# Fitting a helical minibinder to a bacterial methyltransferase domain

The site on this bacterial methyltransferase domain protein posed a problem of mixed chemistry. Spread over loops and short stretches of helix, it set aliphatic and aromatic side chains among charges of both signs. A binder had to cover the nonpolar surface while compensating polar groups for the water they lost.

Target sequence: MIERYSKRLDQLGHDVRTLGWGSLEQQRHRFMQTLCCKNFANDKSILDIGCGFGDYLAYLIEKNIPFKNYKGIDINPDLIDQCIKIWKGRNFHASFRVENITEGGQKKSIADIGIMLGLLNLNHYGKIDNYNYSFNLIRNAFSLVSETLIVDFLSSKLTPQYPKEEFVFYHDPSAILEFVLSLTSNVVLKHDYAPIPQKEFMLFLYK

The starting binder, 76 residues long, presented two helices to the site: SAAIIAEFMSFQYRKQQEFYEELDRLLDEYEEKNDGGDDEADEEFRRAVEEARRSFREEMQAGYRRYRRALDAADS

Structure prediction before any mutation:
């Protein structure tokens, strides 16, 4: 479905970037940015935090990215049930599990490379402090991986032409960078891409 | 409140998939009508896409209001 959609729009000459928030082009641009990670290899396990339908797994396979195995986790049991149905019998060494990482407390890593994409964008409108929420999830996610965590955000240094959405939280890259530098000294911040007229950024945390 | 956040995230993901499915349906209709470069068909497609996006945004806003009410009630 997603592949057919992308190919169809390209064949008709439509710019998918004009579809705005939630566009398929936005998702694929995010996935593409993760490939700047230098650690992907046949002996590395991957943890996909907030895996949805396993779209990132589909992307890795499409791009022939090497990995040992893939673990998809999501707090939504309906999404995990669909992942199991979609991916069962496909022989990609993939597993899917309902997990909630907000509690933390895990002392042992469960994968080498973790990705957490599109998970920190909900505006909690001050009822929950968005930075504290994001810091907690990043800290917990980083403890689950042995080598690398990759996480993305919508940037508060956004494109002026794209209207803000009420339900979206836009993170300050400087504030996130300061926090992740308290977890590790080995950080890359990537703020050089704009998949749609909306600015995003990605952080790569290495152990 | 983790359950309330999870419910909104599921709603959001489901609405995104419905929006993609609607766009795919609109593309199918457009291709059936537009064998030979029909300007009227192009404009109808553009309007239908804009309406689909507007509808998606309205549903997201409504879901967000439900999320806020649920979160407010849980903290009181």
């Amino acid at each position: 479905m997603i592949e057919r959609y992308s190919k169809r729009l390209d064949q008709l000459g439509h710019d998918v970037r004009t579809l705005g928030w939630g566009s398929l082009e936005q998702q694929r641009h995010r996935f593409m940015q993760t490939l700047c990670c230098k650690n992907f290899a046949n002996d590395k396990s991957i943890l996909d935090i907030g895996c949805g339908f396993g779209d990132y797994l589909a992307y890795l396979i499409e791009k022939n990215i090497p990995f040992k195995n893939y673990k998809g986790i999501d707090i939504n049991p309906d999404l995990i049930d669909q992942c199991i149905k979609i991916w069962k019998g496909r022989n990609f060494h993939a597993s899917f599990r309902v997990e909630n990482i907000t509690e933390g407390g895990q002392k042992k890593s469960i994968a080498d490379i973790g990705i957490m994409l599109g998970l920190l964008n909900l505006n909690h409108y001050g009822k929950i402090d968005n930075y504290n929420y994001s810091f907690n999830l990043i800290r917990n996610a980083f403890s689950l991986v042995s080598e690398t965590l990759i996480v993305d955000f919508l940037s508060s240094k956004l494109t002026p032409q794209y209207p803000k959405e009420e339900f979206v939280f836009y993170h300050d890259p400087s504030a996130i960078l300061e926090f992740v530098l308290s977890l590790t000294s080995n950080v890359v911040l990537k703020h050089d891409y704009a998949p749609i007229p909306q600015k995003e950024f990605m952080l790569f945390l290495y152990k | 409140s983790a359950a309330i956040i999870a419910e909104f995230m599921s709603f959001q993901y489901r609405k995104q998939q419905e929006f993609y499915e609607e766009l795919d349906r609109l593309l199918d209709e457009y291709e059936e009508k537009n064998d030979g470069g029909d300007d009227e068909a192009d404009e109808e497609f553009r309007r239908a896409v804009e309406e689909a996006r507007r509808s998606f945004r309205e549903e997201m806003q409504a879901g967000y209001r439900r999320y806020r009410r649920a979160l407010d009630a849980a903290d009181s």

All structures and binding outcomes described here came from computation, not measurement. Each variant was built on the current lead, initially the starting binder, and compared with it. Target residues are identified as such; all others belong to the binder.

## Phe8Tyr and Phe56Asn

The Phe8Tyr/Phe56Asn variant, modelled with the target, was seemingly a weaker binder. On the first helix, Tyr8 lay against target Leu122 as phenylalanine had. Position 56, on the second, had no persistent contact before or after, although nearby Met60 lost target Phe167. Either added polar group may have been unwelcome in nonpolar surroundings.

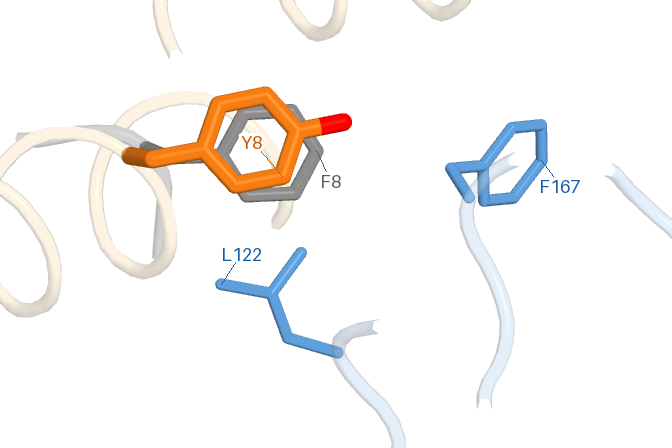
Phe8Tyr near target Leu122 and Phe167, with the old side chain gray, the new one orange and target residues blue. Throughout, dashed lines are the polar contacts of just the one model drawn; the text follows the consensus of the predictions, so the two can differ.

## Leu27Met and Leu71His

The Leu27Met/Leu71His variant was predicted to bind worse. Met27, on the first helix, kept target Arg8 but exchanged target Tyr5 for Leu12. His71, on the second, retained target Tyr125, Lys127 and Ile128, though its polar ring perhaps suited them less than leucine did.

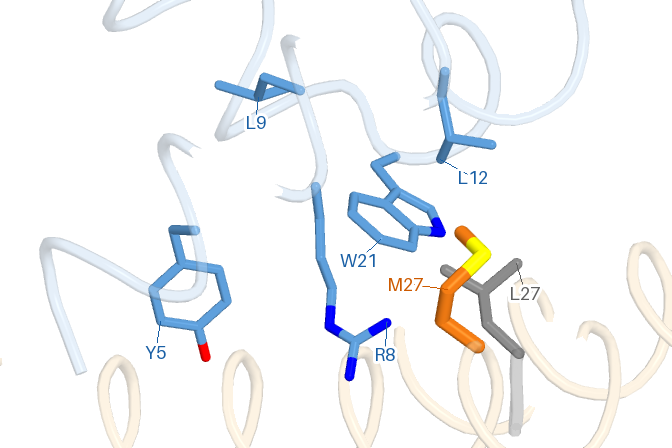
Leu27Met among target Tyr5, Arg8 and Leu12.

## Ala6Phe and Tyr64Thr

The binder with Ala6Phe and Tyr64Thr was a far weaker predicted hit, and could not be placed reliably on the target. Ala6 had rested against target Ile75. Tyr64 had touched target Leu122, Asn123, Glu166 and Phe167 and hydrogen-bonded to the backbone of that asparagine. Crowding at position 6 and lost reach at 64 were both plausible causes.

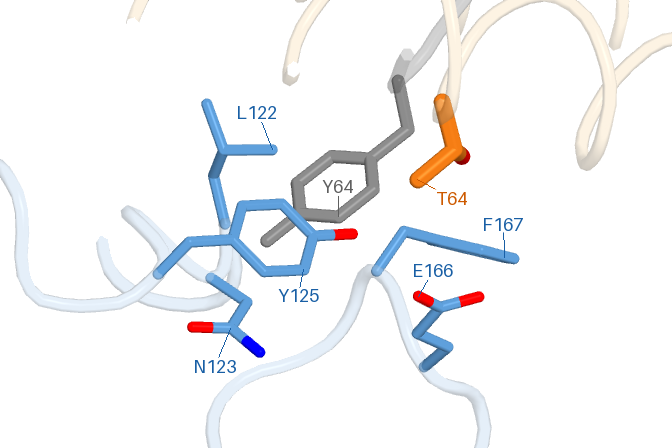
Tyr64Thr beside target Leu122, Asn123, Glu166 and Phe167.

## Asp24Tyr and Tyr67Leu

For Asp24Tyr with Tyr67Leu, expected binding was far weaker than the current lead's, and no dependable complex emerged. Asp24 had formed a salt bridge with target Arg4, while Tyr67 had covered target Leu122 and Tyr125 and hydrogen-bonded to target His124. The substitutions removed the charge and the hydroxyl together, so their costs could not be separated.

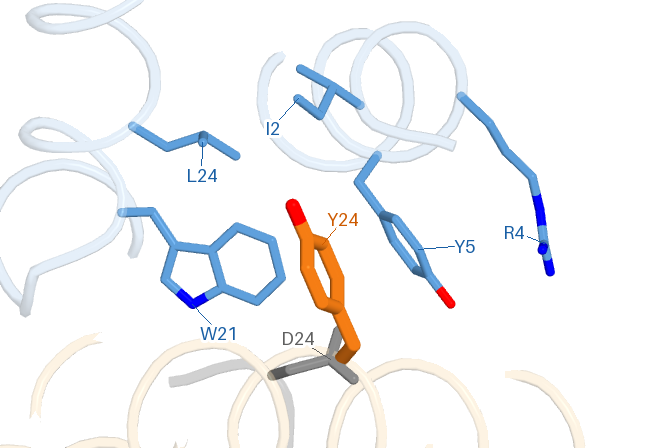
Asp24Tyr near target Arg4 and Tyr5.

## Phe8Trp and Gln17Arg

Modelled in complex, the Phe8Trp/Gln17Arg variant appeared to be a stronger binder. The larger ring of Trp8 kept target Leu122 and also reached target Phe167. Arg17, further along the first helix, stayed against target Phe53 and added a salt bridge to target Asp55. These gains presumably outweighed losses elsewhere, including Tyr13's hydrogen bond to the target backbone. The variant became the current lead.

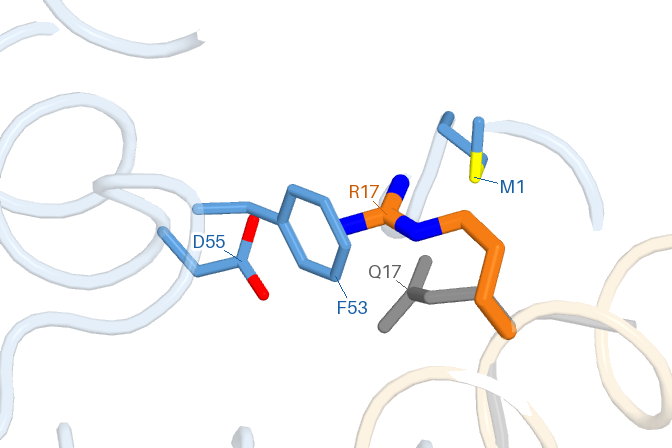
Gln17Arg beside target Phe53 and Asp55.

## Arg53Val and Arg57Lys

The Arg53Val/Arg57Lys variant bound worse in the prediction. On the second helix, Arg53 had only grazed target Gly20, whereas valine settled against target Leu19. Lys57 preserved the salt bridge to target Glu165. These contacts did not explain the decline.

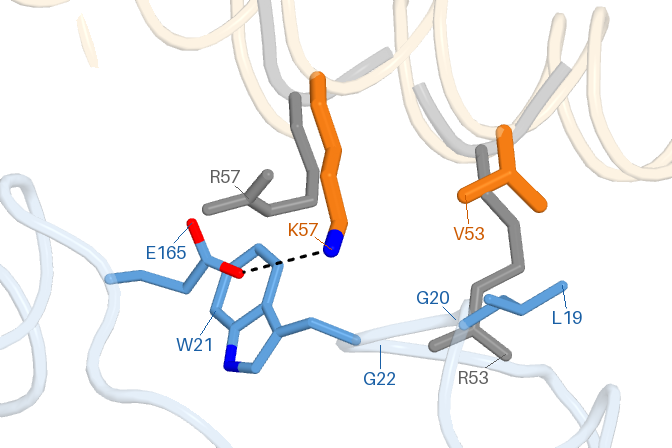
Arg53Val and Arg57Lys near target Leu19, Gly20 and Glu165.

## Arg17Met and Val49Tyr

With Arg17Met and Val49Tyr, the binder was a weaker computed hit than the current lead. Val49 had scarcely reached target Leu19; tyrosine leaned on it and hydrogen-bonded to its backbone. Uncharged Met17, however, held neither target Phe53 nor Asp55, and the Asp24 salt bridge also lapsed. The lost ion pairs may have outweighed the gain.

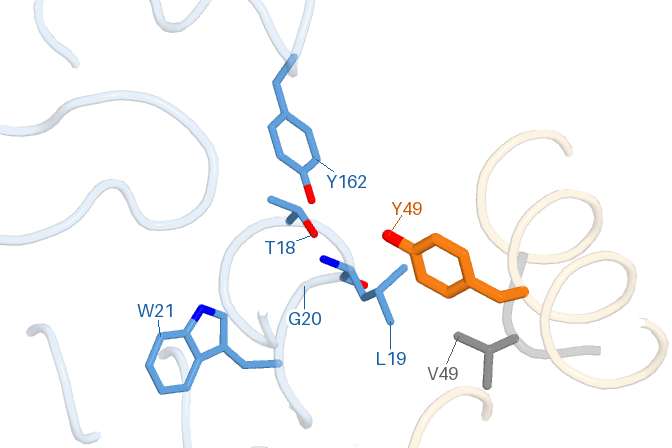
Val49Tyr near target Thr18, Leu19 and Gly20.

## Ala6Thr and Asp72Gln

For the Ala6Thr/Asp72Gln variant, we would expect much weaker binding. Thr6 still met target Ile75. Late in the second helix, Gln72 remained against target Tyr125 but lost aspartate's hydrogen bond to it and the salt bridge to target Lys127. The missing carboxylate was a likely cause, although threonine also favors helices less than alanine does.

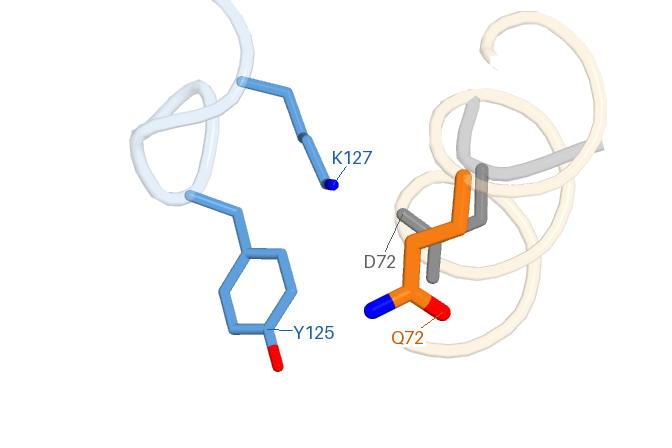
Asp72Gln beside target Tyr125 and Lys127.

## Asp28Tyr and Glu31Tyr

The modelled Asp28Tyr/Glu31Tyr variant seemed a far weaker binder. These first-helix acids had paired with target Arg4 and Arg8, respectively. Tyr28 found no lasting partner, while Tyr31 lay against target Arg8 and hydrogen-bonded to the backbone there and at target Leu9. The binder shifted, and Asp24 lost its salt bridge too. Neutral rings apparently could not replace charge complementarity.

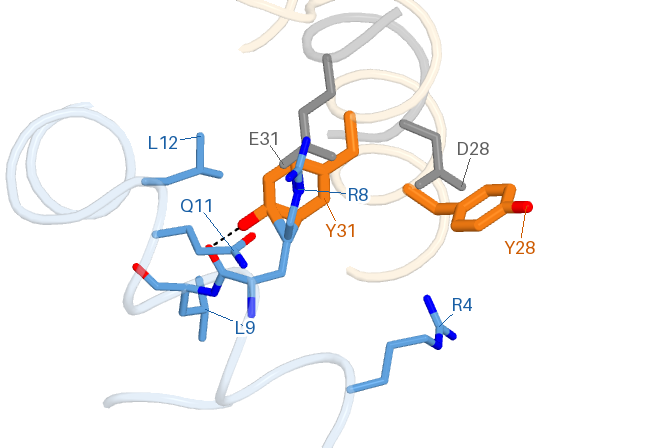
Asp28Tyr and Glu31Tyr facing target Arg4, Arg8 and Leu9.

## Ile5Leu and Arg53Phe

The Ile5Leu/Arg53Phe variant was computed to bind far worse. Near the binder's amino terminus, Leu5 kept target Tyr133 but traded target His124 for Ile75, and Leu71 lost target Ile128. Phe53 pressed against target Gly20, which arginine had only brushed. Such modest changes did not readily account for so large a drop.

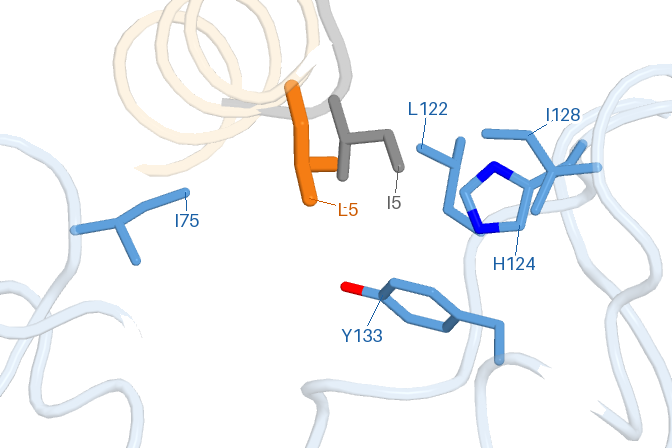
Ile5Leu among target Ile75, His124, Ile128 and Tyr133.

## Arg53His and Tyr64His

The binder carrying Arg53His and Tyr64His was a much weaker predicted hit, with no trustworthy placement on the target. Arg53 had made little contact, whereas Tyr64 had spanned two target loops, which a smaller ring might do poorly. Yet the earlier variants altered at position 53 had also declined, so neither substitution could be singled out.

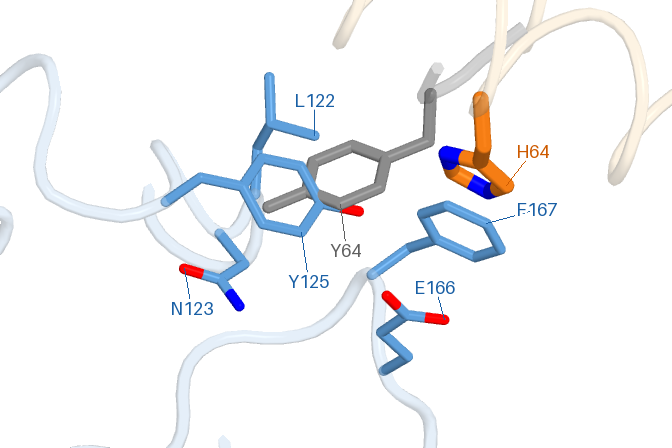
Tyr64His near target Leu122, Asn123, Glu166 and Phe167.

## Phe45Lys and Arg68Phe

For Phe45Lys with Arg68Phe, expected binding fell far below the current lead's, and the model left the binder's position uncertain. Arg68, on the second helix, had lain along target Tyr125 and paired with target Glu166, a salt bridge phenylalanine cannot form. Phe45 had no consistent target contact, but lysine there might have disturbed the binder's own packing.

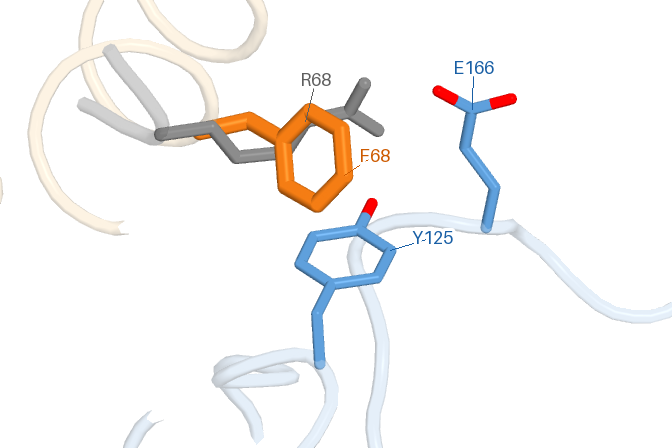
Arg68Phe beside target Tyr125 and Glu166.

## Leu71Tyr and Asp72Met

Modelled with the target, the Leu71Tyr/Asp72Met variant looked a far weaker binder and found no convincing arrangement. Leu71 had fitted against target Tyr125, Lys127 and Ile128, where tyrosine may have been too bulky. Methionine, like glutamine before it, lacked the carboxylate with which Asp72 had held target Tyr125 and Lys127.

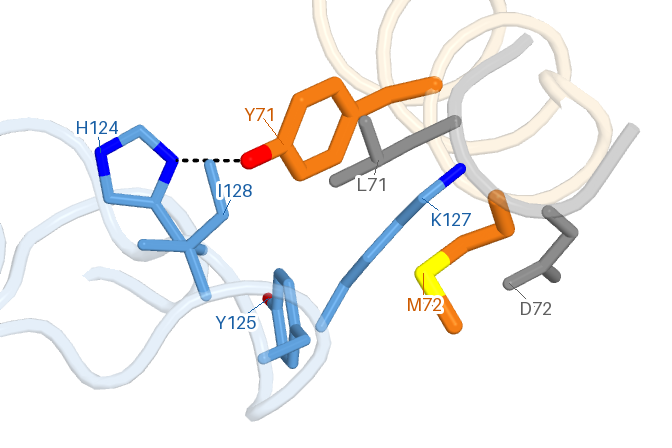
Leu71Tyr and Asp72Met near target Tyr125, Lys127 and Ile128.

## Glu21Asp and Asp24Glu

The Glu21Asp/Asp24Glu variant was predicted to bind about equally well, and the current lead was retained. Position 21 had no stable contact in either form. Glu24 gave up the salt bridge to target Arg4 and touched target Met1 instead. That ion pair thus seemed dispensable, perhaps because the negative charge remained and Asp28 also served this arginine.

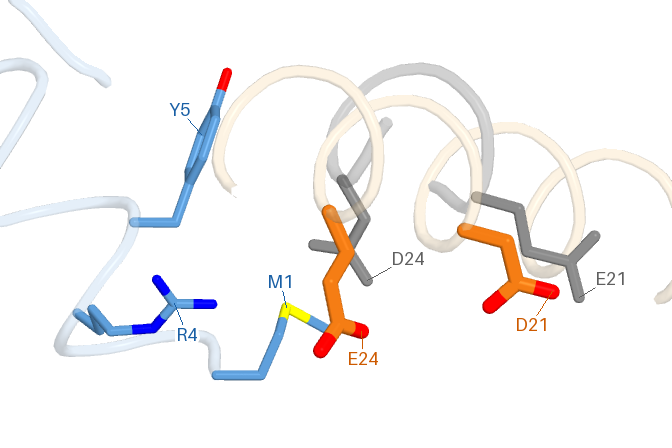
Glu21Asp and Asp24Glu near target Met1, Arg4 and Tyr5.

## Ser10Tyr and Tyr64His

With Ser10Tyr and Tyr64His, the binder was a far weaker computed hit. Tyr10 replaced serine's hydrogen bond to target Asn76 with packing against target Asn76 and Leu79. His64 kept the backbone hydrogen bond to target Asn123 and touched target Tyr125 and Phe167, but lost target Leu122 and Glu166; Trp8 also parted from target Phe167. The hydrogen bond alone apparently did not substitute for tyrosine's coverage, though Tyr10 may have shared the cost.

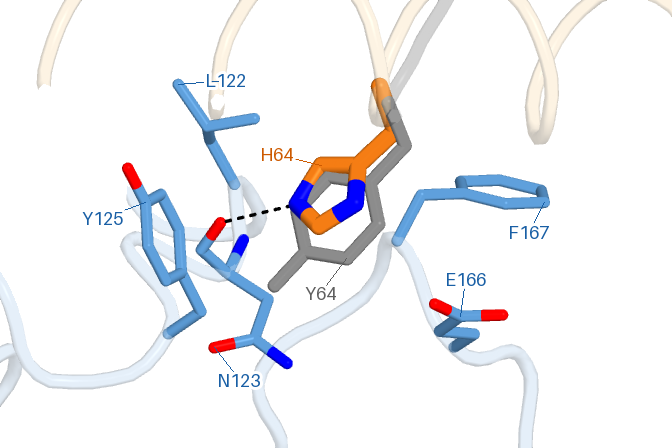
Tyr64His among target Leu122, Asn123, Tyr125, Glu166 and Phe167.

## Met9Phe and Asp75Ser

For the Met9Phe/Asp75Ser variant, we would expect stronger binding than the current lead's. Met9 had only skimmed target Leu119 and Leu122, whereas phenylalanine nestled against both. Ser75 surrendered a salt bridge to target Lys127, and Gln16 gained a hydrogen bond to the backbone of target Gly22. Fuller burial of the leucines was the likeliest benefit, although neither substitution was tested alone. Both were carried forward.

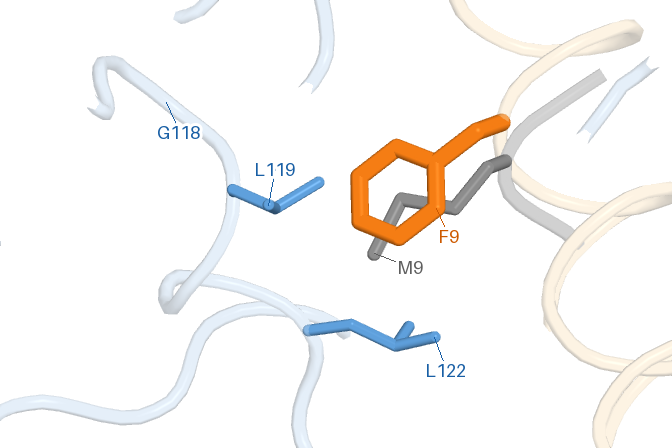
Met9Phe beside target Gly118, Leu119 and Leu122.

## What the target asked of a binder

The best design overall combined Phe8Trp, Met9Phe, Gln17Arg and Asp75Ser, and formed a confidently modelled interface with stronger predicted binding than the starting binder.

Final sequence: SAAIIAEWFSFQYRKQREFYEELDRLLDEYEEKNDGGDDEADEEFRRAVEEARRSFREEMQAGYRRYRRALDAASS

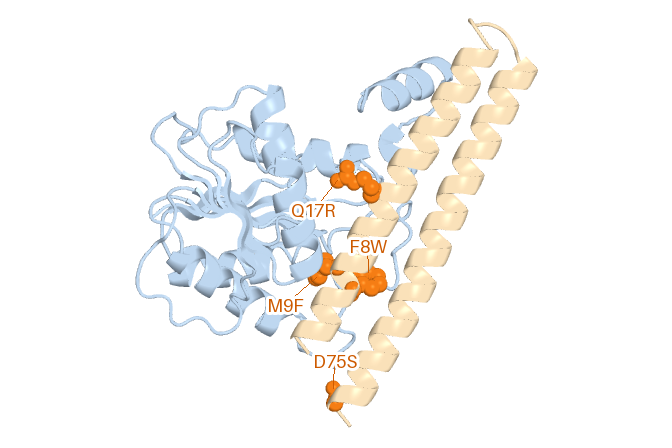
The final complex, with the target pale blue, the binder pale orange and side chains that differ from the start as orange spheres.

Because substitutions came in pairs, preferences at single positions remained inferences. The predictions favored large nonpolar rings around target Leu119, Leu122 and Phe167, supplied by Trp8 and Phe9. Beside them, Tyr64 and Tyr67 combined aromatic coverage with hydrogen bonds to target Asn123 and His124. Compact or aliphatic side chains were favored at Ile5, Ala6, Leu27 and Leu71.

Around this core, the predictions favored matched charges: Arg17 for target Asp55, Arg68 for target Glu166, Asp72 for target Lys127, and Asp28 and Glu31 for target Arg4 and Arg8. Salt bridges from positions 24 and 75 appeared more expendable.

The predictions argued against shrinking Tyr64, neutralizing those matched charges, enlarging Ala6, putting a ring at position 71 or replacing Arg53, which in the final model hydrogen-bonded to the backbone of target Thr18 and Leu19. Added bulk seemed most useful where it covered the target's nonpolar patch without displacing a charged partner.